Biochemist: The target is the 4'-phosphopantetheinyl transferase from Oscillatoriales: MNLIWNFPSTEYNLVPDEVQVWLAEFGELSEKLHEFKQILSPDERERANRYRQQRDHVRFIVARGVLRIILASYLGLSPPELEFNYSERGKPKLKKNVTEIEFNVSHSEDKALFAIALNRQVGIDIELIRPMEVLQLAKRFFRESEYLFLSALEGREKVRAFFQLWTAKEAYLKATGEGLAGLETVEISLSELESMQKLVVQGKGCSWMLQSLDLGNNYCAAIAVEGEEYKIKCWQFLS

The starting minibinder has 75 residues: MDKYLDILEDVFDEDMAALIVEFLEEVLSEYSDDPYDYADEIVYDTIDELKEAGYDVDESQVFMVVKSIIYYWND

Backbone model:
């Protein structure tokens, strides 16, 4: 099933059997940089000022501003009212999370994805597809069946398939909290992944569902969600 | 650290892997709270360090592997 990216209504509810994904396009949103900067906390502005490259400075401000707007909307707060704690590695978490919202963010080049779920772990990953030699990485990090499948492909199809597997596995690892060593612990059927059907995998004592997200020909993206069946809603963020 | 060196040696040659680990140890000590926010910039610095040392690098491979390592650094 191909996912449709809709414009949001003014009322969005987050329910337990639903996962919501937001797409932000940096190119368009960067025109409102000042507005996003005003939403940020003083410490986030200081973090933004440490970037050496203007592109990364802008992307941080826009992505964090968008995150604040999205989460504040679910919580009935204004965006500046949100307070974050940070994990040992600096990953943001809501300081007061009484509604048990789980979220994960990923960005690559001109796009950012924000996955939001209620009371279920969620991981999301997006990558711009780049020309590269992929079989060396696939041999090291993927299971043999996946490597052999990739080896039978040629040209752009091989590279795209590599990124489809990589993003699905990374989304899974972000959801489970595993590191790079976990890439080979999950086996993914590329044919089922390409159809954008939900895949069920087992890990860490429970079921996980993986699904590719359609963002056109230049990106691969995937989401991983703890537990069983969910409905997915996809939104385009507009400032 | 030894697990990341082993992983990198499987993908890159031994000297490149050692340089990547040495560089990340130095740089990440400066990001006591939040290397997550700066991962892309750190990866590009890593690529530059390898080029300055004379290596012919596949930048996309380095970007994919090193960025993932940064997300899980200190485990």
């Amino acid at each position: 099933m191909n996912l449709i990216w809709n414009f949001p209504s003014t009322e969005y509810n987050l329910v337990p059997d639903e996962v919501q994904v937001w797409l932000a396009e940096f190119g368009e949103l960067s025109e409102k940089l000042h507005e996003f900067k005003q939403i940020l906390s003083p410490d986030e502005r200081e973090r933004a000022n440490r970037y050496r490259q203007q592109r990364d400075h802008v992307r941080f401000i826009v992505a964090r501003g968008v995150l604040r707007i999205i989460l504040a909307s679910y919580l009935g707060l204004s965006p500046p009212e949100l307070e974050f704690n940070y994990s040992e590695r600096g990953k943001p978490k809501l300081k007061k999370n009484v509604t048990e919202i789980e979220f994960n963010v990923s960005h690559s080049e001109d796009k950012a994805l924000f996955a939001i779920a209620l009371n279920r772990q969620v991981g999301i990953d997006i990558e711009l597809i780049r020309p590269m030699e992929v079989l060396q990485l696939a041999k090291r990090f993927f299971r043999e069946s996946e490597y052999l499948f990739l080896s039978a492909l040629e040209g752009r199809e091989k590279v795209r398939a590599f990124f489809q597997l990589w993003t699905a596995k990374e989304a899974y690892l972000k959801a489970t909290g595993e590191g790079l060593a976990g890439l080979e612990t999950v086996e993914i059927s590329l044919s089922e992944l390409e159809s954008m059907q939900k895949l069920v995998v087992q890990g860490k004592g429970c079921s996980w569902m993986l699904q590719s997200l359609d963002l056109g020909n230049n990106y691969c993206a995937a989401i991983a969600v703890e537990g069983e069946e969910y409905k997915i809603k996809c939104w385009q963020f507009l400032s | 650290m030894d697990k990341y060196l082993d992983i990198l040696e499987d993908v890159f040659d031994e000297d490149m892997a050692a340089l990547i680990v040495e560089f990340l140890e130095e740089v990440l000590s400066e990001y006591s709270d939040d290397p997550y926010d700066y991962a892309d910039e750190i990866v590009y610095d890593t690529i530059d360090e390898l080029k300055e040392a004379g290596y012919d690098v596949d930048e996309s491979q380095v970007f994919m592997v090193v960025k993932s390592i940064i997300y899980y650094w200190n485990d």

What is the site like?

Structural biologist: The target offers an arginine-rich patch (R47, R50, R52, R64), exposed backbone around R89, and a hydrophobic surface (M132, L137, F141, F163, W166, L180) bordered by E127 and E170. All structures and binding effects here are a model's plausible guesses, not measurements.

Biochemist: What do D33Y and D45E do in round one?

Structural biologist: Binder D33 grazes the target around R89, and D45 pairs with target R52. Predicted affinity is about unchanged, so the starting design remains the running best. E45 keeps the salt bridge, while Y33 only brushes target R47.

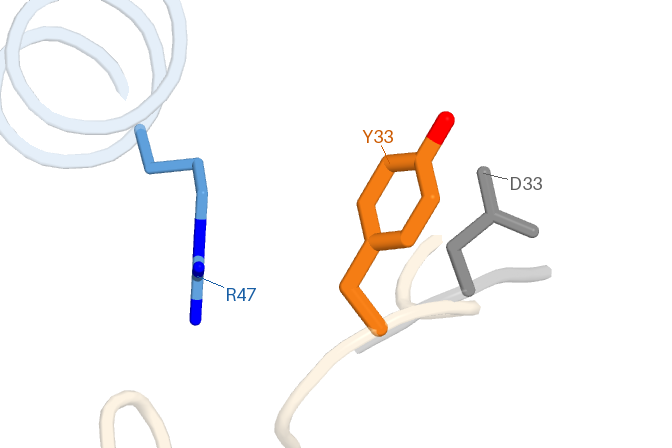
D33Y near target R47, with the old side chain gray, the new one orange and the target blue. Each close-up shows one of several predicted models, with close polar atoms joined by dashes; the description keeps to bonds found in a majority of the models.

Biochemist: And D33E with D37F?

Structural biologist: Unlike the peripheral D33, binder D37 forms salt bridges with target R47 and R64. Predicted affinity again holds level. F37 lies against target F60, A63, R64 and V105, while binder E33 and D34 take over the arginine pairings, perhaps an even trade.

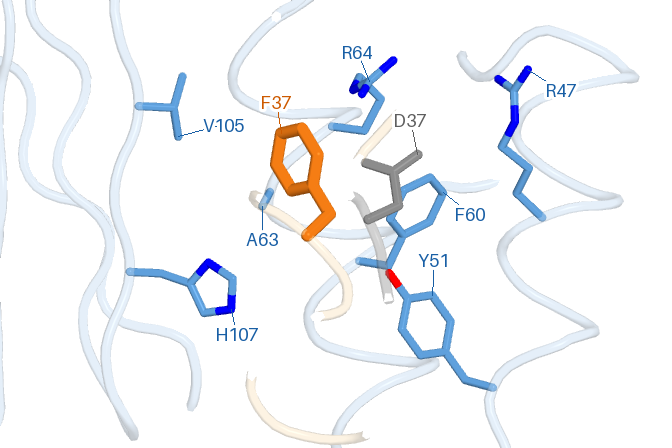
D37F among target R47, F60, A63, R64 and V105.

Biochemist: What about S68L and D75P?

Structural biologist: Binder S68 hydrogen-bonds to target E170, and D75 pairs with target R89. The substitutions are predicted to stabilize the complex and join the running best. L68 nestles against target F141, W166, L180 and L183, while P75 makes no lasting contact. Hydrophobic burial probably outweighs the lost polar bonds, though neither substitution is tested alone.

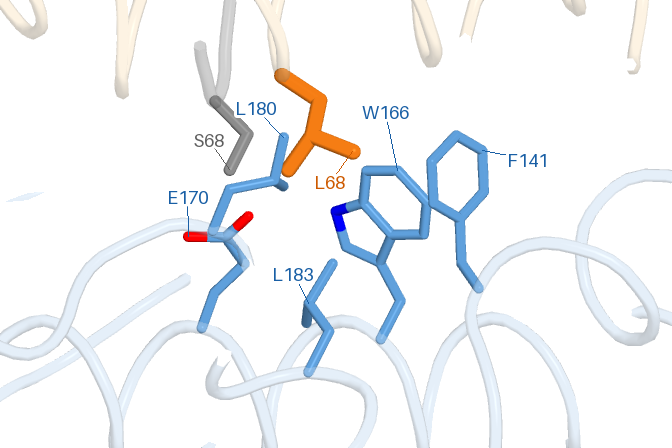
S68L with target F141, W166, E170, L180 and L183.

Biochemist: Round four brings V11I, P35I and Y71R.

Structural biologist: The backbones of binder V11 and Y71 bond to target Q136 and R89 respectively, and P35 skims that arginine. Predicted affinity increases, and all three are carried forward. I11 rests on target R140 and F141, I35 bonds backbone to backbone with target R89, and R71 pairs with target E170, despite nearby K174. Any could contribute; replacing proline, for instance, frees a backbone NH.

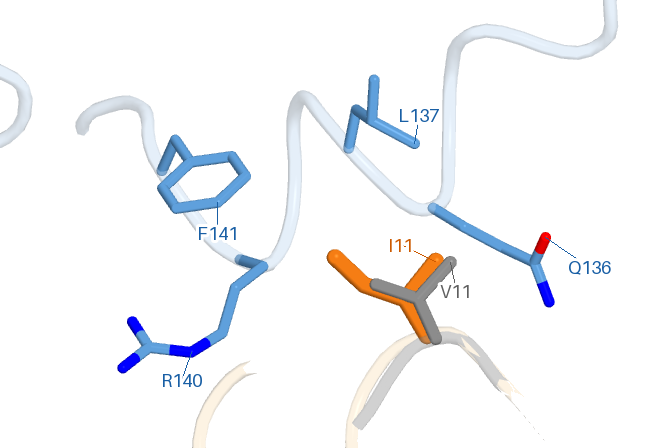
V11I beside target Q136, L137, R140 and F141.

Biochemist: How do E41Q, S60D and Y72H fare?

Structural biologist: Binder E41 pairs with target R52, S60 touches target R130 and M132, and Y72 covers target L173, G179 and L180. Predicted affinity hardly moves, so none is kept. Q41 still bonds to target R52's backbone, D60 pairs with target R130, and H72 hydrogen-bonds to target E170, possibly offsetting the lost salt bridge.

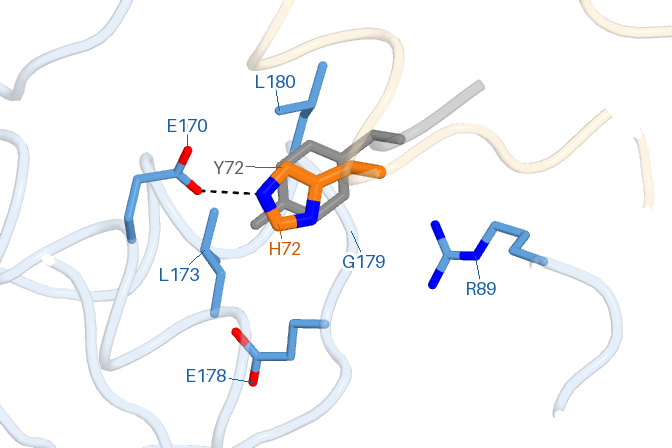
Y72H near target E170, L173, G179 and L180.

Biochemist: And I7L with D10W?

Structural biologist: Binder I7 lies against target R140 and F141, and D10 forms a salt bridge with that arginine. Predicted affinity decreases sharply. L7 keeps both neighbours, and W10 still touches target R140, but without the charge pairing. That loss is a plausible cause, although leucine's different shape may matter too.

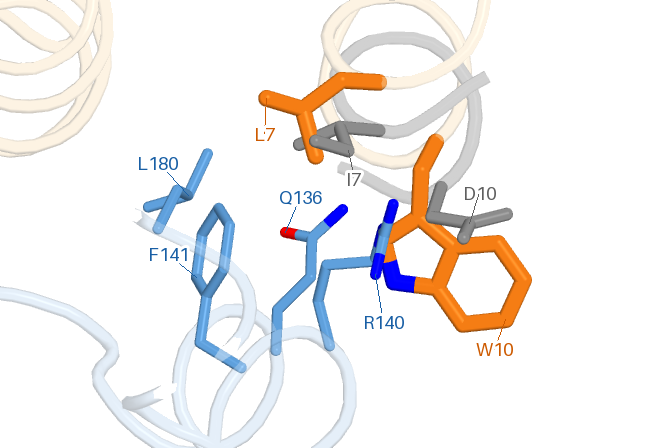
I7L and D10W facing target Q136, R140 and F141.

Biochemist: What happens with D40A and E41I?

Structural biologist: Binder D40 scarcely reaches target H107, whereas E41 holds both the side chain and backbone of target R52. This pair is predicted to destabilize the complex. A40 has no stable partner and I41 touches only target Y51, suggesting that the polar contacts are missed.

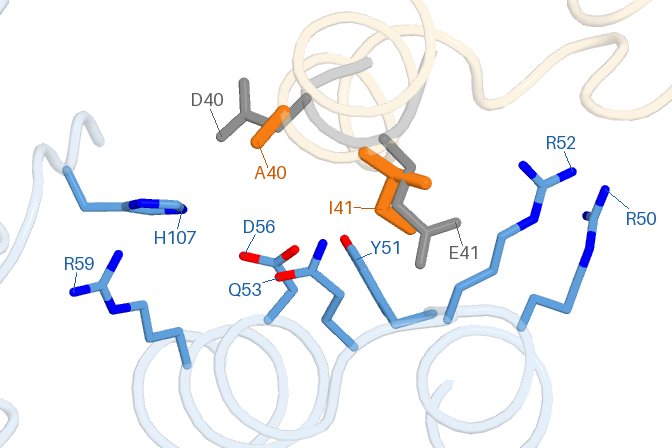
D40A and E41I near target Y51, R52, D56 and H107.

Biochemist: Round eight combines S32A with Y72H.

Structural biologist: Binder S32 brushes target E88 and R89, and Y72 sits on target L173, G179 and L180. There is little change in predicted affinity, and the running best stands. A32 stays marginal, while H72 keeps both leucine contacts and bonds to target E170, apparently an adequate replacement.

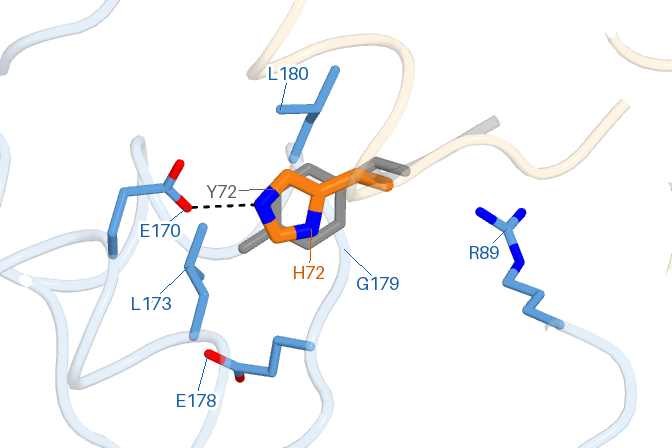
Y72H alongside target E170, L173 and L180.

Biochemist: What of D34E, Y36H and E41K?

Structural biologist: Binder D34 and E41 pair with target R50 and R52 respectively, and Y36 spans target G90, K91 and P92. Predicted affinity decreases. E34 adds a salt bridge to target R47, but H36 loses target K91 and P92, K41 disengages, and binder D45 releases target R52. The losses seem to dominate.

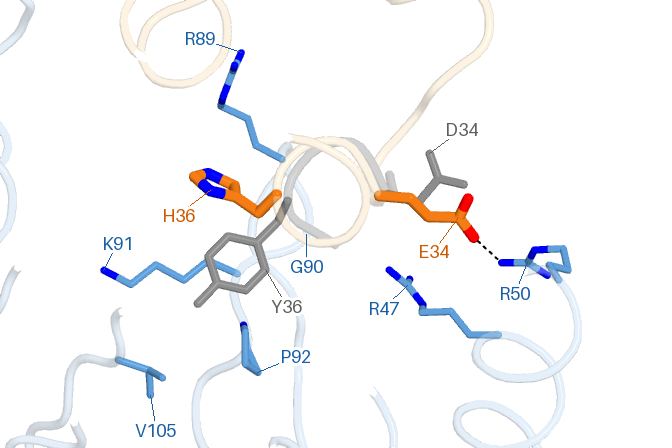
Y36H and D34E with target R47, R50, G90, K91 and P92.

Biochemist: And Q61N plus I70Q?

Structural biologist: Binder Q61 hydrogen-bonds to target E133's backbone and Q136, while I70's backbone bonds to target R89. These substitutions are predicted to destabilize the complex greatly. All those bonds disappear. Asparagine is probably too short to reach, though Q70 may share the blame.

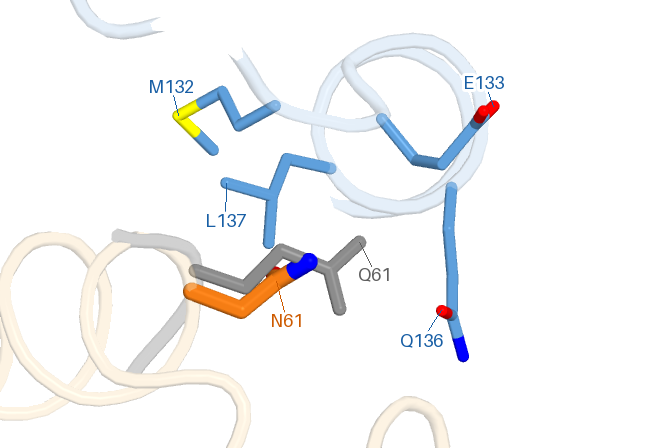
Q61N beside target M132, E133, Q136 and L137.

Biochemist: Round eleven has M64F and L68F.

Structural biologist: Binder M64 fits among target E127, M132, F163 and W166, with L68 against target F141, W166, L180 and L183. There is a large decrease in predicted affinity. Both rings find hydrophobic neighbours, but binder I11 loses target R140 and F141. The added bulk may pry the adjacent helix away.

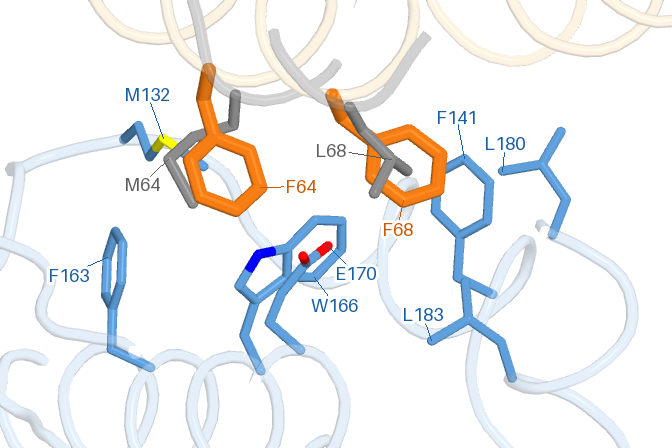
M64F and L68F among target M132, F141, F163, W166 and L180.

Biochemist: How about M64Y with W73Y?

Structural biologist: Binder M64 occupies that same pocket, and W73's backbone bonds to target R89. Predicted affinity decreases steeply. Y73 preserves its bond and Y64 adds hydrogen bonds to target E127 and R130, yet binder V65 loses target F141. A rigid ring may fit less well than flexible methionine.

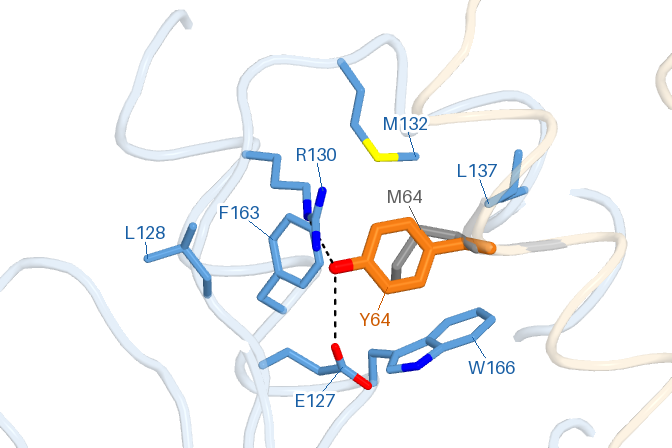
M64Y with target E127, R130, M132, F163 and W166.

Biochemist: What do E41R and I70L do?

Structural biologist: Binder E41 pairs with target R52 but sits near negatively charged target D56; I70 has its backbone bond to target R89. Predicted affinity stays about the same, so neither is adopted. L70 keeps that bond, and R41 pairs with target D56, seemingly exchanging one useful partner for another.

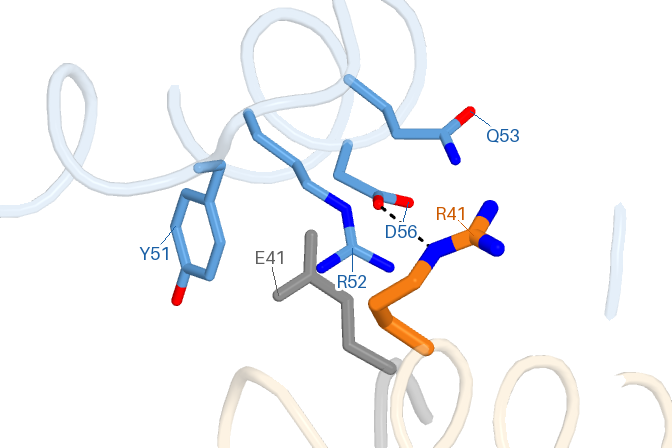
E41R near target Y51, R52, Q53 and D56.

Biochemist: And I35K, F63Y and M64R?

Structural biologist: Binder I35 holds target R89, F63 leans on target R130, and M64 fills its pocket. The combination is predicted to destabilize the complex. K35 and Y63 lose their contacts, and binder Y36 loosens. The new arginine pairs with target E127, but placing charge among hydrophobic residues may carry its own cost.

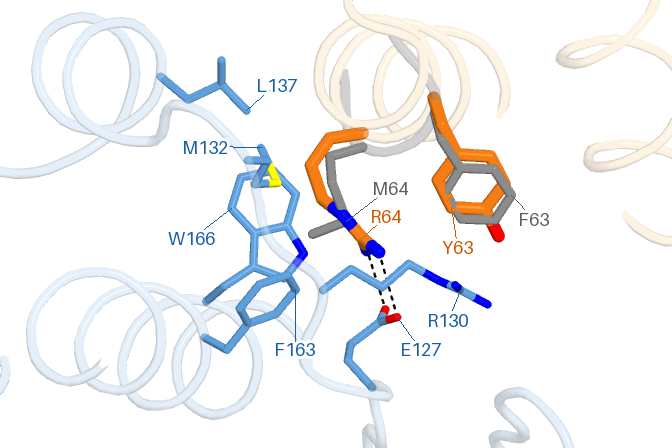
M64R and F63Y by target E127, R130, M132 and W166.

Biochemist: Round fifteen brings I7V, I35V and V65G.

Structural biologist: Binder I7 touches target R140 and F141, I35 target R89, and V65 target L137 and F141. Predicted affinity decreases greatly, and the binder shifts position. V7 retains its neighbours, V35 lets go, and G65 merely grazes target L137. Glycine probably leaves a gap and weakens the helix, though its effect is not isolated.

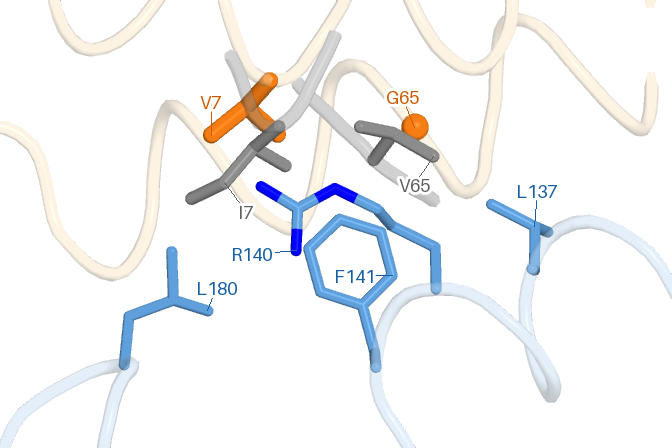
I7V and V65G against target L137, R140 and F141.

Biochemist: What about D58Y, M64S and R71Q?

Structural biologist: Binder D58 skims target M132 and E133, M64 reaches target F163 and W166, and R71 pairs with target E170. The trio is predicted to destabilize the complex severely. Y58 bonds to target P131's backbone, but S64 touches only target M132, and Q71 forfeits the salt bridge. An underfilled pocket is a likely contributor.

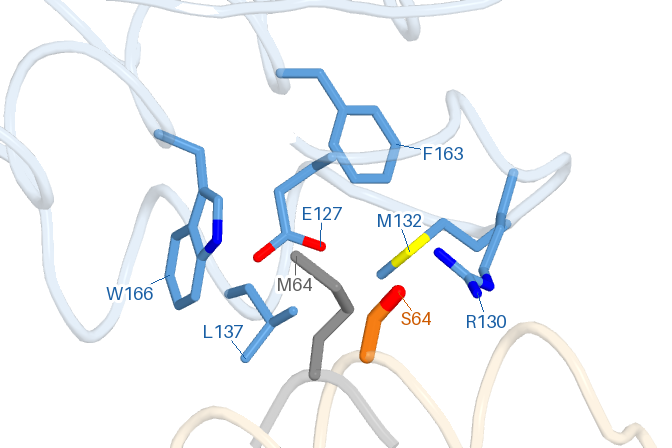
M64S amid target E127, M132, F163 and W166.

Biochemist: And D34T with D40E?

Structural biologist: Binder D34 pairs with target R50, while D40 only brushes target H107. Predicted affinity increases, and both enter the running best. T34 gives up its salt bridge, but E40 gains one with target R59, despite nearby D56, and binder K67 pairs with target E127. Glutamate's longer reach may help, but the two substitutions cannot be separated.

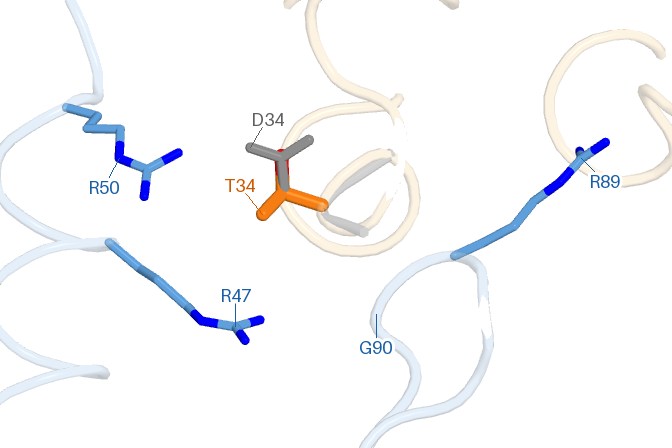
D34T near target R47, R50, R89 and G90.

Biochemist: Which design is best overall?

Structural biologist: The one carrying V11I, D34T, P35I, D40E, S68L, Y71R and D75P. Its predicted affinity is far above the starting design's, and its interface is modelled with confidence. Its sequence is: MDKYLDILEDIFDEDMAALIVEFLEEVLSEYSDTIYDYAEEIVYDTIDELKEAGYDVDESQVFMVVKLIIRYWNP

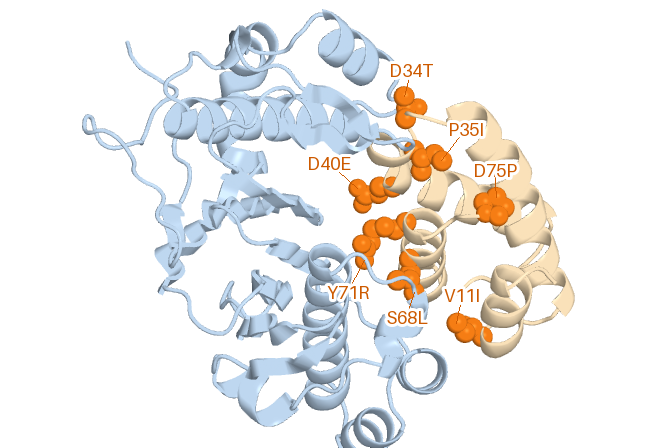
The final complex, with the target pale blue, the binder pale orange and side chains differing from the start as orange spheres.

Biochemist: So what does this target want from a binder?

Structural biologist: The predictions favor a snug, nonaromatic core: binder M64, V65 and L68 on the target's hydrophobic surface, with I7 and I11 covering target F141. Around it, they favor binder Q61 for its reach, I35 and Y36 along the target's R89 backbone, acids at binder 10, 37, 40 and 45 facing arginines, and binder K67 and R71 facing target E127 and E170. Binder position 41 seems to need a polar contact more than a particular charge, and 72 tolerates histidine.

Because substitutions come in groups, individual blame is uncertain. Still, the predictions argue against aromatic, charged or tiny residues at binder 64, phenylalanine at 68, glycine at 65, shortening Q61, and removing D10's charge.